Our starting design is a nanobody, modeled against a helical patch on an oxygen-regulated invasion protein from Gammaproteobacteria.

The target: MRAHDQHMMSILYAPAGYAHMSHLPQALASGEIDCPKLRNLWFLRQGKLSHLPPAWQSDNETLLQMLSCWHLIPETAHLIGGYLMRSHLLKRAALLMSDPRLLAFISLPMPHRIALDPGDQNSMATTSCGLAFILSQFPGLPQALRQRLLLSFPAGMSIEPLPAGKTLNHINLLRMALTYAKHYY

The starting nanobody: QVQLVESGGRLVQTGGSLRLSCAASGDVPRIVRSGWFRQAPGKEREFVAAIWVSDGSTYYADSVAGRFTISRDNAKNTVALQMNSLKPEDTAIYYCAAIVRITMRRMERYWGQGTQVTVSS

Predicted complex (target, then binder):
């Protein structure tokens, strides 16, 4: 996928299509002014969003899958975070009764079980945990894409780095969650 | 396709007790989780209690813990909510909920139509 791809141009220059409304000032977020172009300009200017170099391209299959499913990233993060925190979530029946897709995903058999230790999480939200995981899988992610990824989540969301040293198949969890979000919506 | 029908909601006095029942029909063997939610006027629907079908584990919201007991009768495919020491704050429409396994990878939540519980002072 290349920087000038039409889908990439939408991610880079039309953030109003996926950005969380909490990043907007009240006048733009309230719906009084329903203008996507004005919202795009606000994000690009006030967010000081970087540009992706014109020569940038990638053949990383998982990154390409994530880029093709950009609108599913918040749900993907939720599934990943739920999986990583699953030992604690089993006691949070309200969440599991409210979200059958999450319950189904964390119940899937997986070849390698990755999980946060009980002491590594406290009041972390599933989406925060999942986003931290996603970022950890792409240490060389261009700032232009990193900034836009963060726009998909609530403003001011706390993102703590995950503990290092998890085993094989880290990227496989991201692939599985993306696939699940796409097909079992 | 699971249908859930609640019964037992009525007017009771503060400090009283009430037992709600939820009868399930349809693909009942595919139910993996059952529970109760409630919705007070002007508020969002909130979790009350749940029971895991596989091992019988029970879970309660903090606001009802120690006062409410959820149970399941496997032979009759019913789920009950015993509500003791009722308070005016417990006034709400109570909804039965079930999580049903559709496939290995897909679960869905089903709701009943609700039963009104009113606790008078």
């Amino acid at each position: 996928m290349r920087a000038h791809d039409q889908h990439m141009m939408s991610i880079l220059y039309a953030p109003a299509g996926y950005a969380h409304m909490s990043h907007l000032p009240q006048a733009l977020a309230s719906g009084e002014i329903d203008c996507p172009k004005l919202r795009n300009l606000w994000f690009l200017r006030q967010g000081k969003l970087s540009h992706l170099p014109p020569a940038w391209q990638s053949d990383n299959e998982t990154l390409l899958q994530m880029l093709s499913c950009w609108h599913l990233i918040p749900e993907t993060a939720h599934l990943i975070g739920g999986y990583l925190m699953r030992s604690h979530l089993l006691k949070r029946a309200a969440l599991l009764m409210s979200d059958p897709r999450l319950l189904a995903f964390i119940s899937l058999p997986m070849p390698h079980r990755i999980a946060l230790d009980p002491g590594d999480q406290n009041s972390m939200a599933t989406t925060s945990c999942g986003l931290a995981f996603i970022l950890s899988q792409f240490p060389g992610l261009p700032q232009a894409l990193r900034q836009r990824l963060l726009l998909s989540f609530p403003a001011g969301m706390s993102i703590e780095p995950l503990p290092a040293g998890k085993t094989l198949n880290h990227i496989n969890l991201l692939r599985m969650a993306l696939t699940y979000a796409k097909h079992y919506y | 396709q699971v249908q859930l029908v609640e019964s037992g909601g009525r007017l009771v006095q503060t400090g009283g007790s009430l037992r709600l029942s939820c009868a399930a029909s349809g693909d009942v063997p595919r139910i993996v989780r059952s529970g109760w939610f409630r919705q007070a006027p002007g508020k969002e629907r909130e979790f009350v209690a749940a029971i895991w079908v596989s091992d019988g584990s029970t879970y309660y919201a903090d606001s009802v813990a120690g006062r409410f007991t959820i149970s399941r009768d496997n032979a009759k495919n019913t789920v009950a909510l015993q509500m003791n020491s009722l308070k005016p704050e417990d006034t709400a429409i109570y909804y039965c909920a079930a999580i049903v396994r559709i496939t290995m990878r897909r679960m869905e939540r089903y709701w009943g139509q609700g039963t009104q519980v009113t606790v008078s002072s």

Numbering is sequential along each chain, with no antibody scheme. Every structure and binding outcome here is a computational estimate, and none has been measured.

The nanobody's R33, F37, F47, A50 and I99 gather around target M97. In CDR2, its W52 and Y59 rest on target A93, while CDR3 reaches across target P100, L103, A104 and L108 to Y180 and Y184. We compare each mutant with the best design so far, which we call the parent sequence.

## R105Y

Binder R105, in CDR3, lies against target L108, and its backbone hydrogen-bonds to target Y180. When R105Y is modeled, the complex is stabilized. The tyrosine keeps both interactions and adds target Y184, probably because a ring suits these leucine and tyrosine neighbors better than a flexible, charged chain. This becomes the parent sequence.

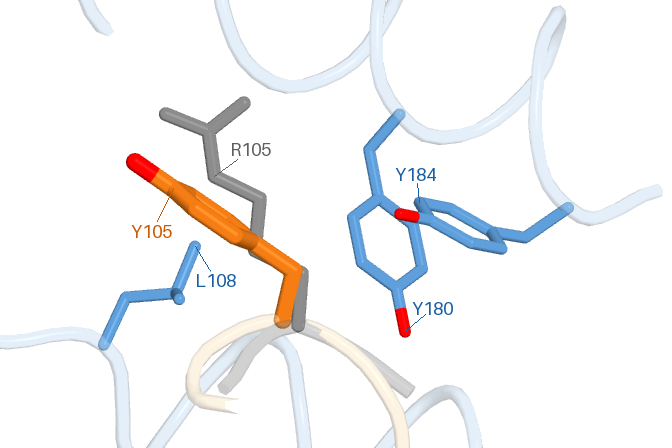
R105Y beside target L108, Y180 and Y184, with the old side chain gray, the new one orange and target residues blue. Only one of the repeated predictions is pictured each time, with dashes for its possible hydrogen bonds; the text counts only contacts that most of the models share.

## M107Y

Further along CDR3, binder M107 sits on target P100, L103 and A104. The predicted grip of the M107Y mutant loosens sharply, and no reliable pose emerges. Methionine can bend to fit, whereas a rigid ring may lack room in its present surroundings. We keep methionine.

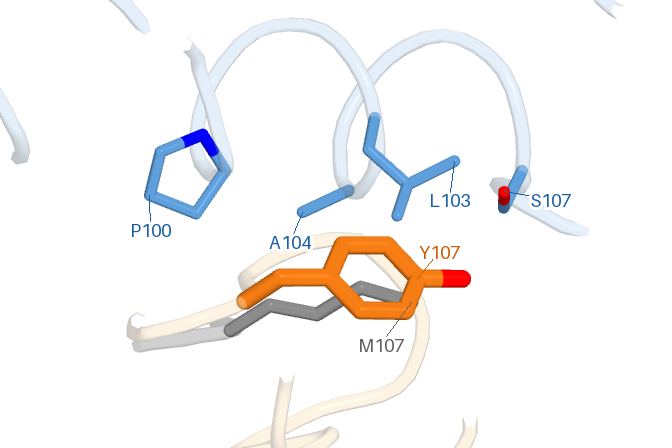
M107Y, overlaid on the parent pose, with target P100, L103, A104 and S107.

## R106L

Binder R106, also in CDR3, leans on target Y184. With R106L in place, the target is predicted to be engaged far worse than by the parent sequence, and the model cannot place the nanobody with confidence. Leucine may lack the reach or polarity this spot needs, so arginine stays.

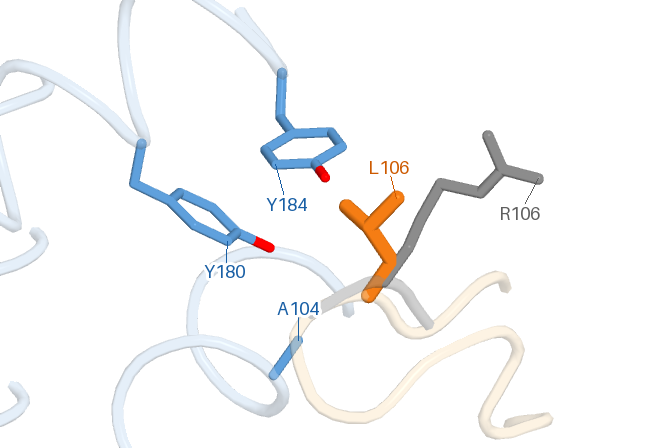
R106L, overlaid on the parent pose, with target A104, Y180 and Y184.

## Y59D/M107Y

Now we pair a CDR2 change with one in CDR3. Binder Y59 touches target A93, and binder M107 covers target P100, L103 and A104. Here's the takeaway for Y59D/M107Y: predicted binding deteriorates badly, leaving no trustworthy pose. M107Y does that alone, so we learn little about the aspartate. Neither change is kept.

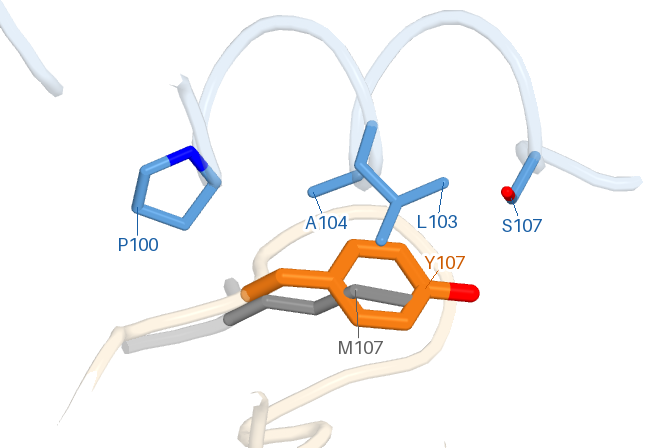
The M107Y change of this pair, overlaid on the parent pose, with target P100, L103, A104 and S107.

## Y59D/R106L

This mutant replaces binder Y59, on target A93, and binder R106, on target Y184. When Y59D/R106L is modeled, the complex is strongly destabilized and its arrangement is uncertain. Again, one of the changes, R106L, is enough by itself to do this, so we cannot judge the other. The parent sequence stands.

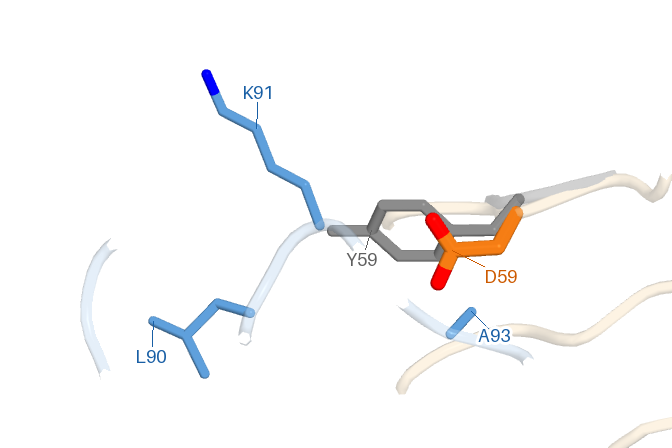
The Y59D change of this pair, overlaid on the parent pose, with target L90, K91 and A93.

## R109Q

Binder R109, in CDR3, rests on target S98 and hydrogen-bonds to the backbone of target M97 and S98. The computed grip of the R109Q mutant loosens greatly, with no dependable pose. Arginine is well suited to the exposed backbone carbonyls at a helix end, and the shorter, neutral glutamine probably cannot stand in. We keep arginine.

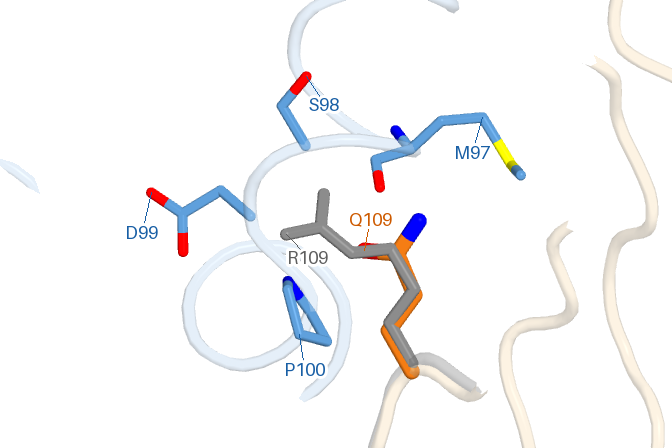
R109Q, overlaid on the parent pose, with target M97, S98, D99 and P100.

## R101Y

Binder R101, in CDR3, only grazes target S107. With R101Y in place, the modeled target is engaged far worse than by the parent sequence, and no convincing pose is found. So faint a contact does not explain the loss, though the arginine might help shape the loop. We drop the change.

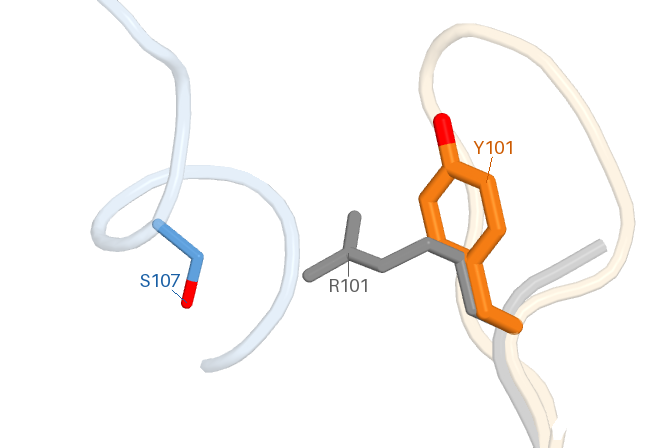
R101Y, overlaid on the parent pose, with target S107.

## Y105G/R106V

Binder Y105 lies on target L108 and Y184, with a backbone hydrogen bond to target Y180, and binder R106 also meets target Y184. The takeaway for Y105G/R106V is that predicted binding deteriorates severely, without a settled pose. Glycine removes the ring and makes the loop more flexible, while valine shortens its neighbor. Either or both could be responsible, and we keep neither.

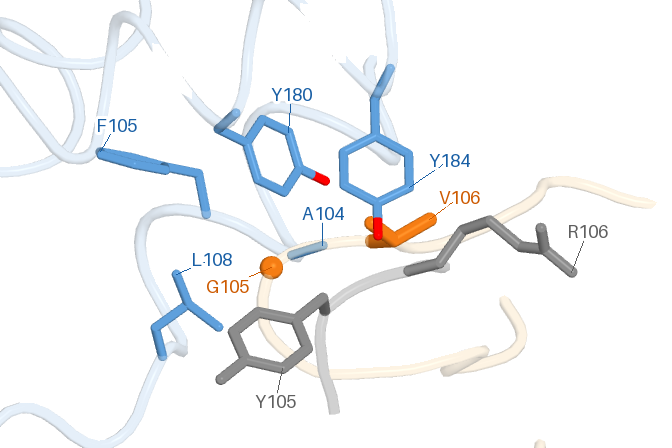
Y105G/R106V, overlaid on the parent pose, with target A104, F105, L108, Y180 and Y184.

## R33A/M107Y

Binder R33, in CDR1, presses on target M97 and L103, and binder M107 shares that leucine while also covering target P100 and A104. When R33A/M107Y is modeled, the complex is stabilized.

The alanine just brushes target M97, and the tyrosine takes over the methionine's contacts. Binder I99 now reaches target L103, and binder M104 reaches target L108. Since M107Y alone fares so poorly on the same parent sequence, trimming the arginine plausibly makes room for the ring and lets CDR3 settle. We have no mutant with R33A alone, so we cannot divide the gain between them. The pair becomes the parent sequence.

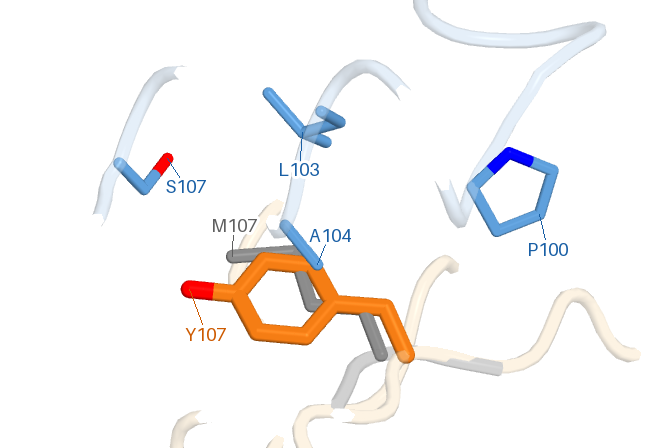
The M107Y change of this pair, with target P100, L103, A104 and S107.

## G35Y

Binder G35, in CDR1, makes only glancing contact with target M97. The predicted grip of the G35Y mutant loosens drastically, and the model finds no pose it can trust. The space above this glycine probably accommodates the target's methionine, which a tyrosine would crowd. Glycine stays.

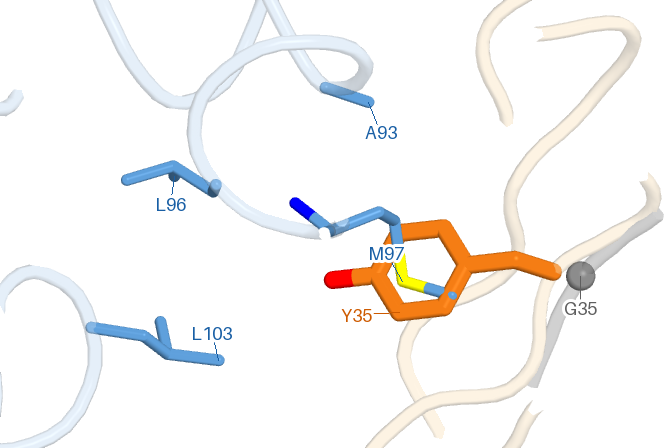
G35Y, overlaid on the parent pose, with target A93, L96, M97 and L103.

## S34M

Next door, binder S34 also just skims target M97. With S34M in place, the target is predicted to be engaged about as well as by the parent sequence. The methionine makes no more contact than the serine, suggesting that this side chain points away from the interface. We stay with serine.

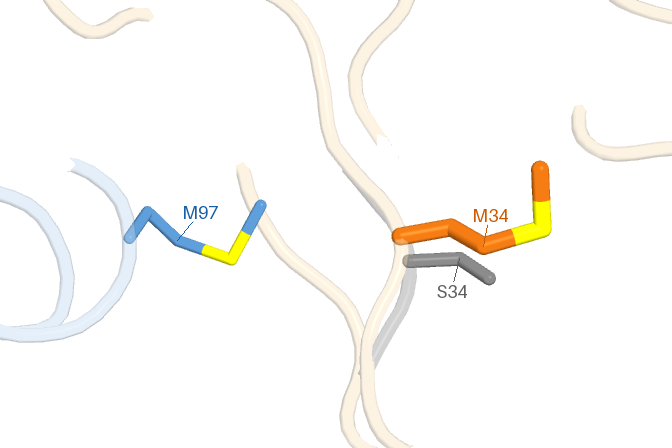
S34M with target M97.

## Y107I

Binder Y107 now covers target P100, L103 and A104. For Y107I, the takeaway is that computed binding deteriorates markedly. Isoleucine touches the same residues, but binder M104 loses its contact with target L108. Being hydrophobic seems insufficient here, and the broad ring may also position the rest of the loop. We keep tyrosine.

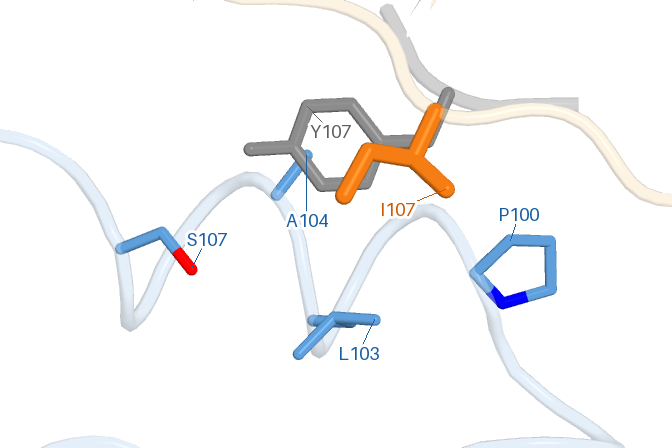
Y107I with target P100, L103, A104 and S107.

## Y107D

Next we put a charge in place of binder Y107, over target P100, L103 and A104. When Y107D is modeled, the complex is greatly destabilized.

The aspartate still touches target P100 and A104, hydrogen-bonds to the backbone of A104, and uses its own backbone to bond to target Y184. Binder R101 also gains a hydrogen bond to target S107. But position 107 loses target L103, binder M104 leaves target L108, and binder Y105 leaves target Y184. The polar gains apparently cannot pay for the lost packing, and tyrosine stays.

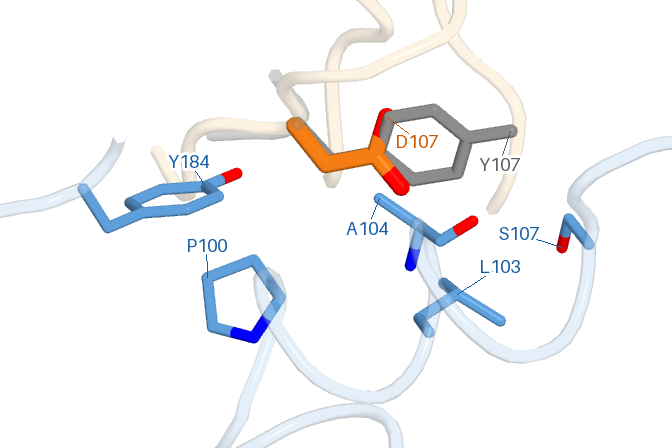
Y107D with target P100, L103, A104, S107 and Y184.

## Y107T

Threonine is the next replacement for binder Y107 on target P100, L103 and A104. The modeled grip of the Y107T mutant loosens a great deal, and no clear pose remains. Threonine retains a hydroxyl but is probably too small to span the patch. The parent sequence is unchanged.

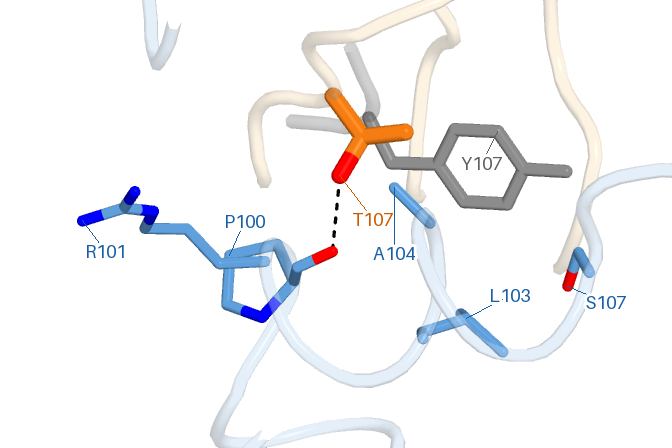
Y107T, overlaid on the parent pose, with target P100, R101, L103, A104 and S107.

## Y59K/Y107S

In the current parent sequence, binder Y59 lies along target L90, K91 and A93, and binder Y107 covers target P100, L103 and A104. With Y59K/Y107S in place, predicted engagement is far worse, and the nanobody's position is unresolved. Serine fits the pattern of smaller residues faring poorly at 107, but we cannot separate its effect from the lysine's. Both are discarded.

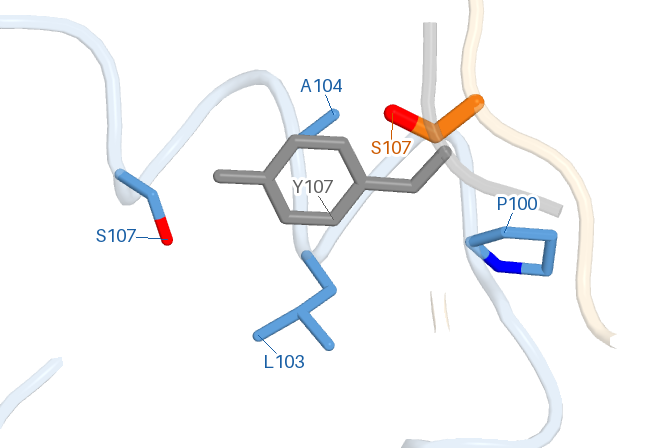
The Y107S change of this pair, overlaid on the parent pose, with target P100, L103, A104 and S107.

## Y59R

Here we change only binder Y59, beside target L90, K91 and A93. The takeaway for Y59R: predicted binding holds roughly steady. Arginine keeps target L90 and A93 but loses K91. Its long stem can apparently do much of the ring's packing, so an aromatic residue seems dispensable here. With no gain, we do not adopt it.

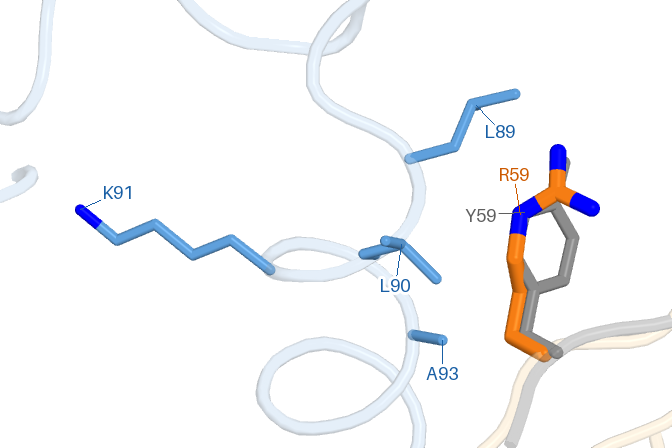
Y59R with target L89, L90, K91 and A93.

## W52Y

Binder W52, in CDR2, now contacts target A93, L96, M97 and L103. When W52Y is modeled, the complex is essentially unaffected. Tyrosine keeps target L96, picks up L90 and gives up the others. This hydrophobic stretch seems to accept either ring, and we retain tryptophan.

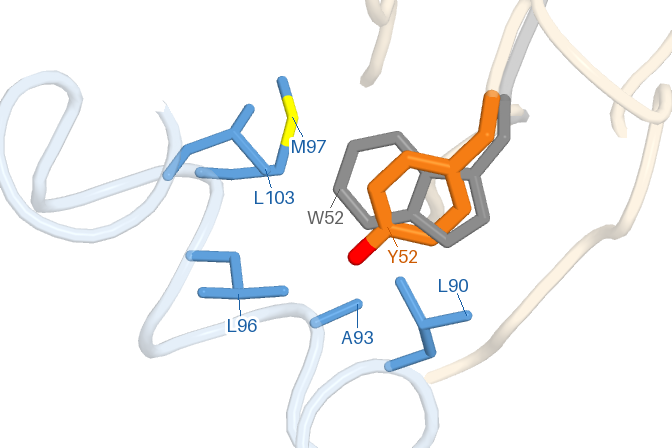
W52Y with target L90, A93, L96, M97 and L103.

## Y59D

We now try aspartate by itself in place of binder Y59, which lies against target L90, K91 and A93. The predicted grip of the Y59D mutant tightens.

The aspartate nestles against target K91 and R92, forms a salt bridge with R92, and hydrogen-bonds to the backbone of target A93. Binder D62 also pairs with target R92, and binder W52 gains a hydrogen bond to the backbone of target L90. A short acid likely complements this basic edge in a way that tyrosine and arginine cannot. Its earlier appearances, on a different parent sequence, come with changes that are damaging alone and could mask a benefit. We keep it.

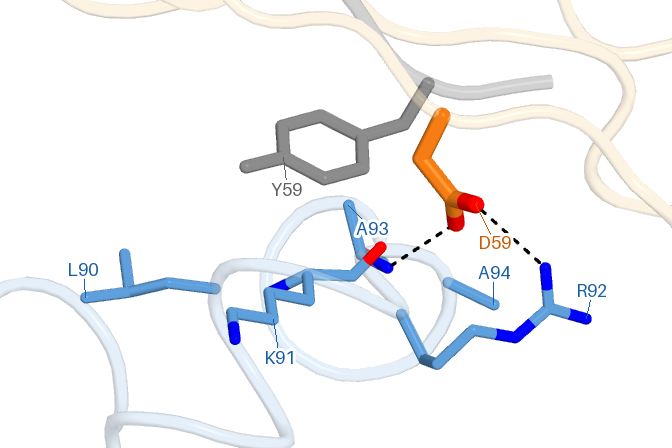
Y59D with target L90, K91, R92, A93 and A94.

## What this target wants

Our best design is R33A/Y59D/R105Y/M107Y, with a confidently modeled interface and predicted binding far better than at the start.

Its sequence: QVQLVESGGRLVQTGGSLRLSCAASGDVPRIVASGWFRQAPGKEREFVAAIWVSDGSTDYADSVAGRFTISRDNAKNTVALQMNSLKPEDTAIYYCAAIVRITMYRYERYWGQGTQVTVSS

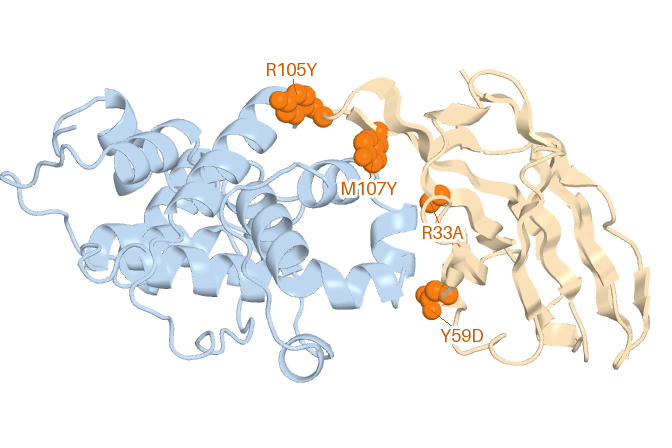
The final complex, with the target pale blue, the binder pale orange and the side chains that differ from the start as orange spheres.

The predictions favor a hydrophobic center with polar anchors at its edges. Target M97 is cradled by binder F37, F47, A50 and I99, with glycine at binder 35 apparently leaving it room. Target P100, L103 and A104 suit tyrosine at binder 107, provided binder 33 is trimmed to alanine. Another tyrosine at binder 105 serves target L108 and Y184, and either tryptophan or tyrosine works at binder 52.

At the edges, the models favor aspartate at binder 59, joining binder D62 against target R92, and arginine at binder 109 to bond with the backbone of target M97. They also favor keeping binder R101 and R106, although the final contacts do not explain why.

They argue against bulk at binder 35, tyrosine at 107 while arginine remains at 33, and shrinking that tyrosine once it fits, even in exchange for new hydrogen bonds.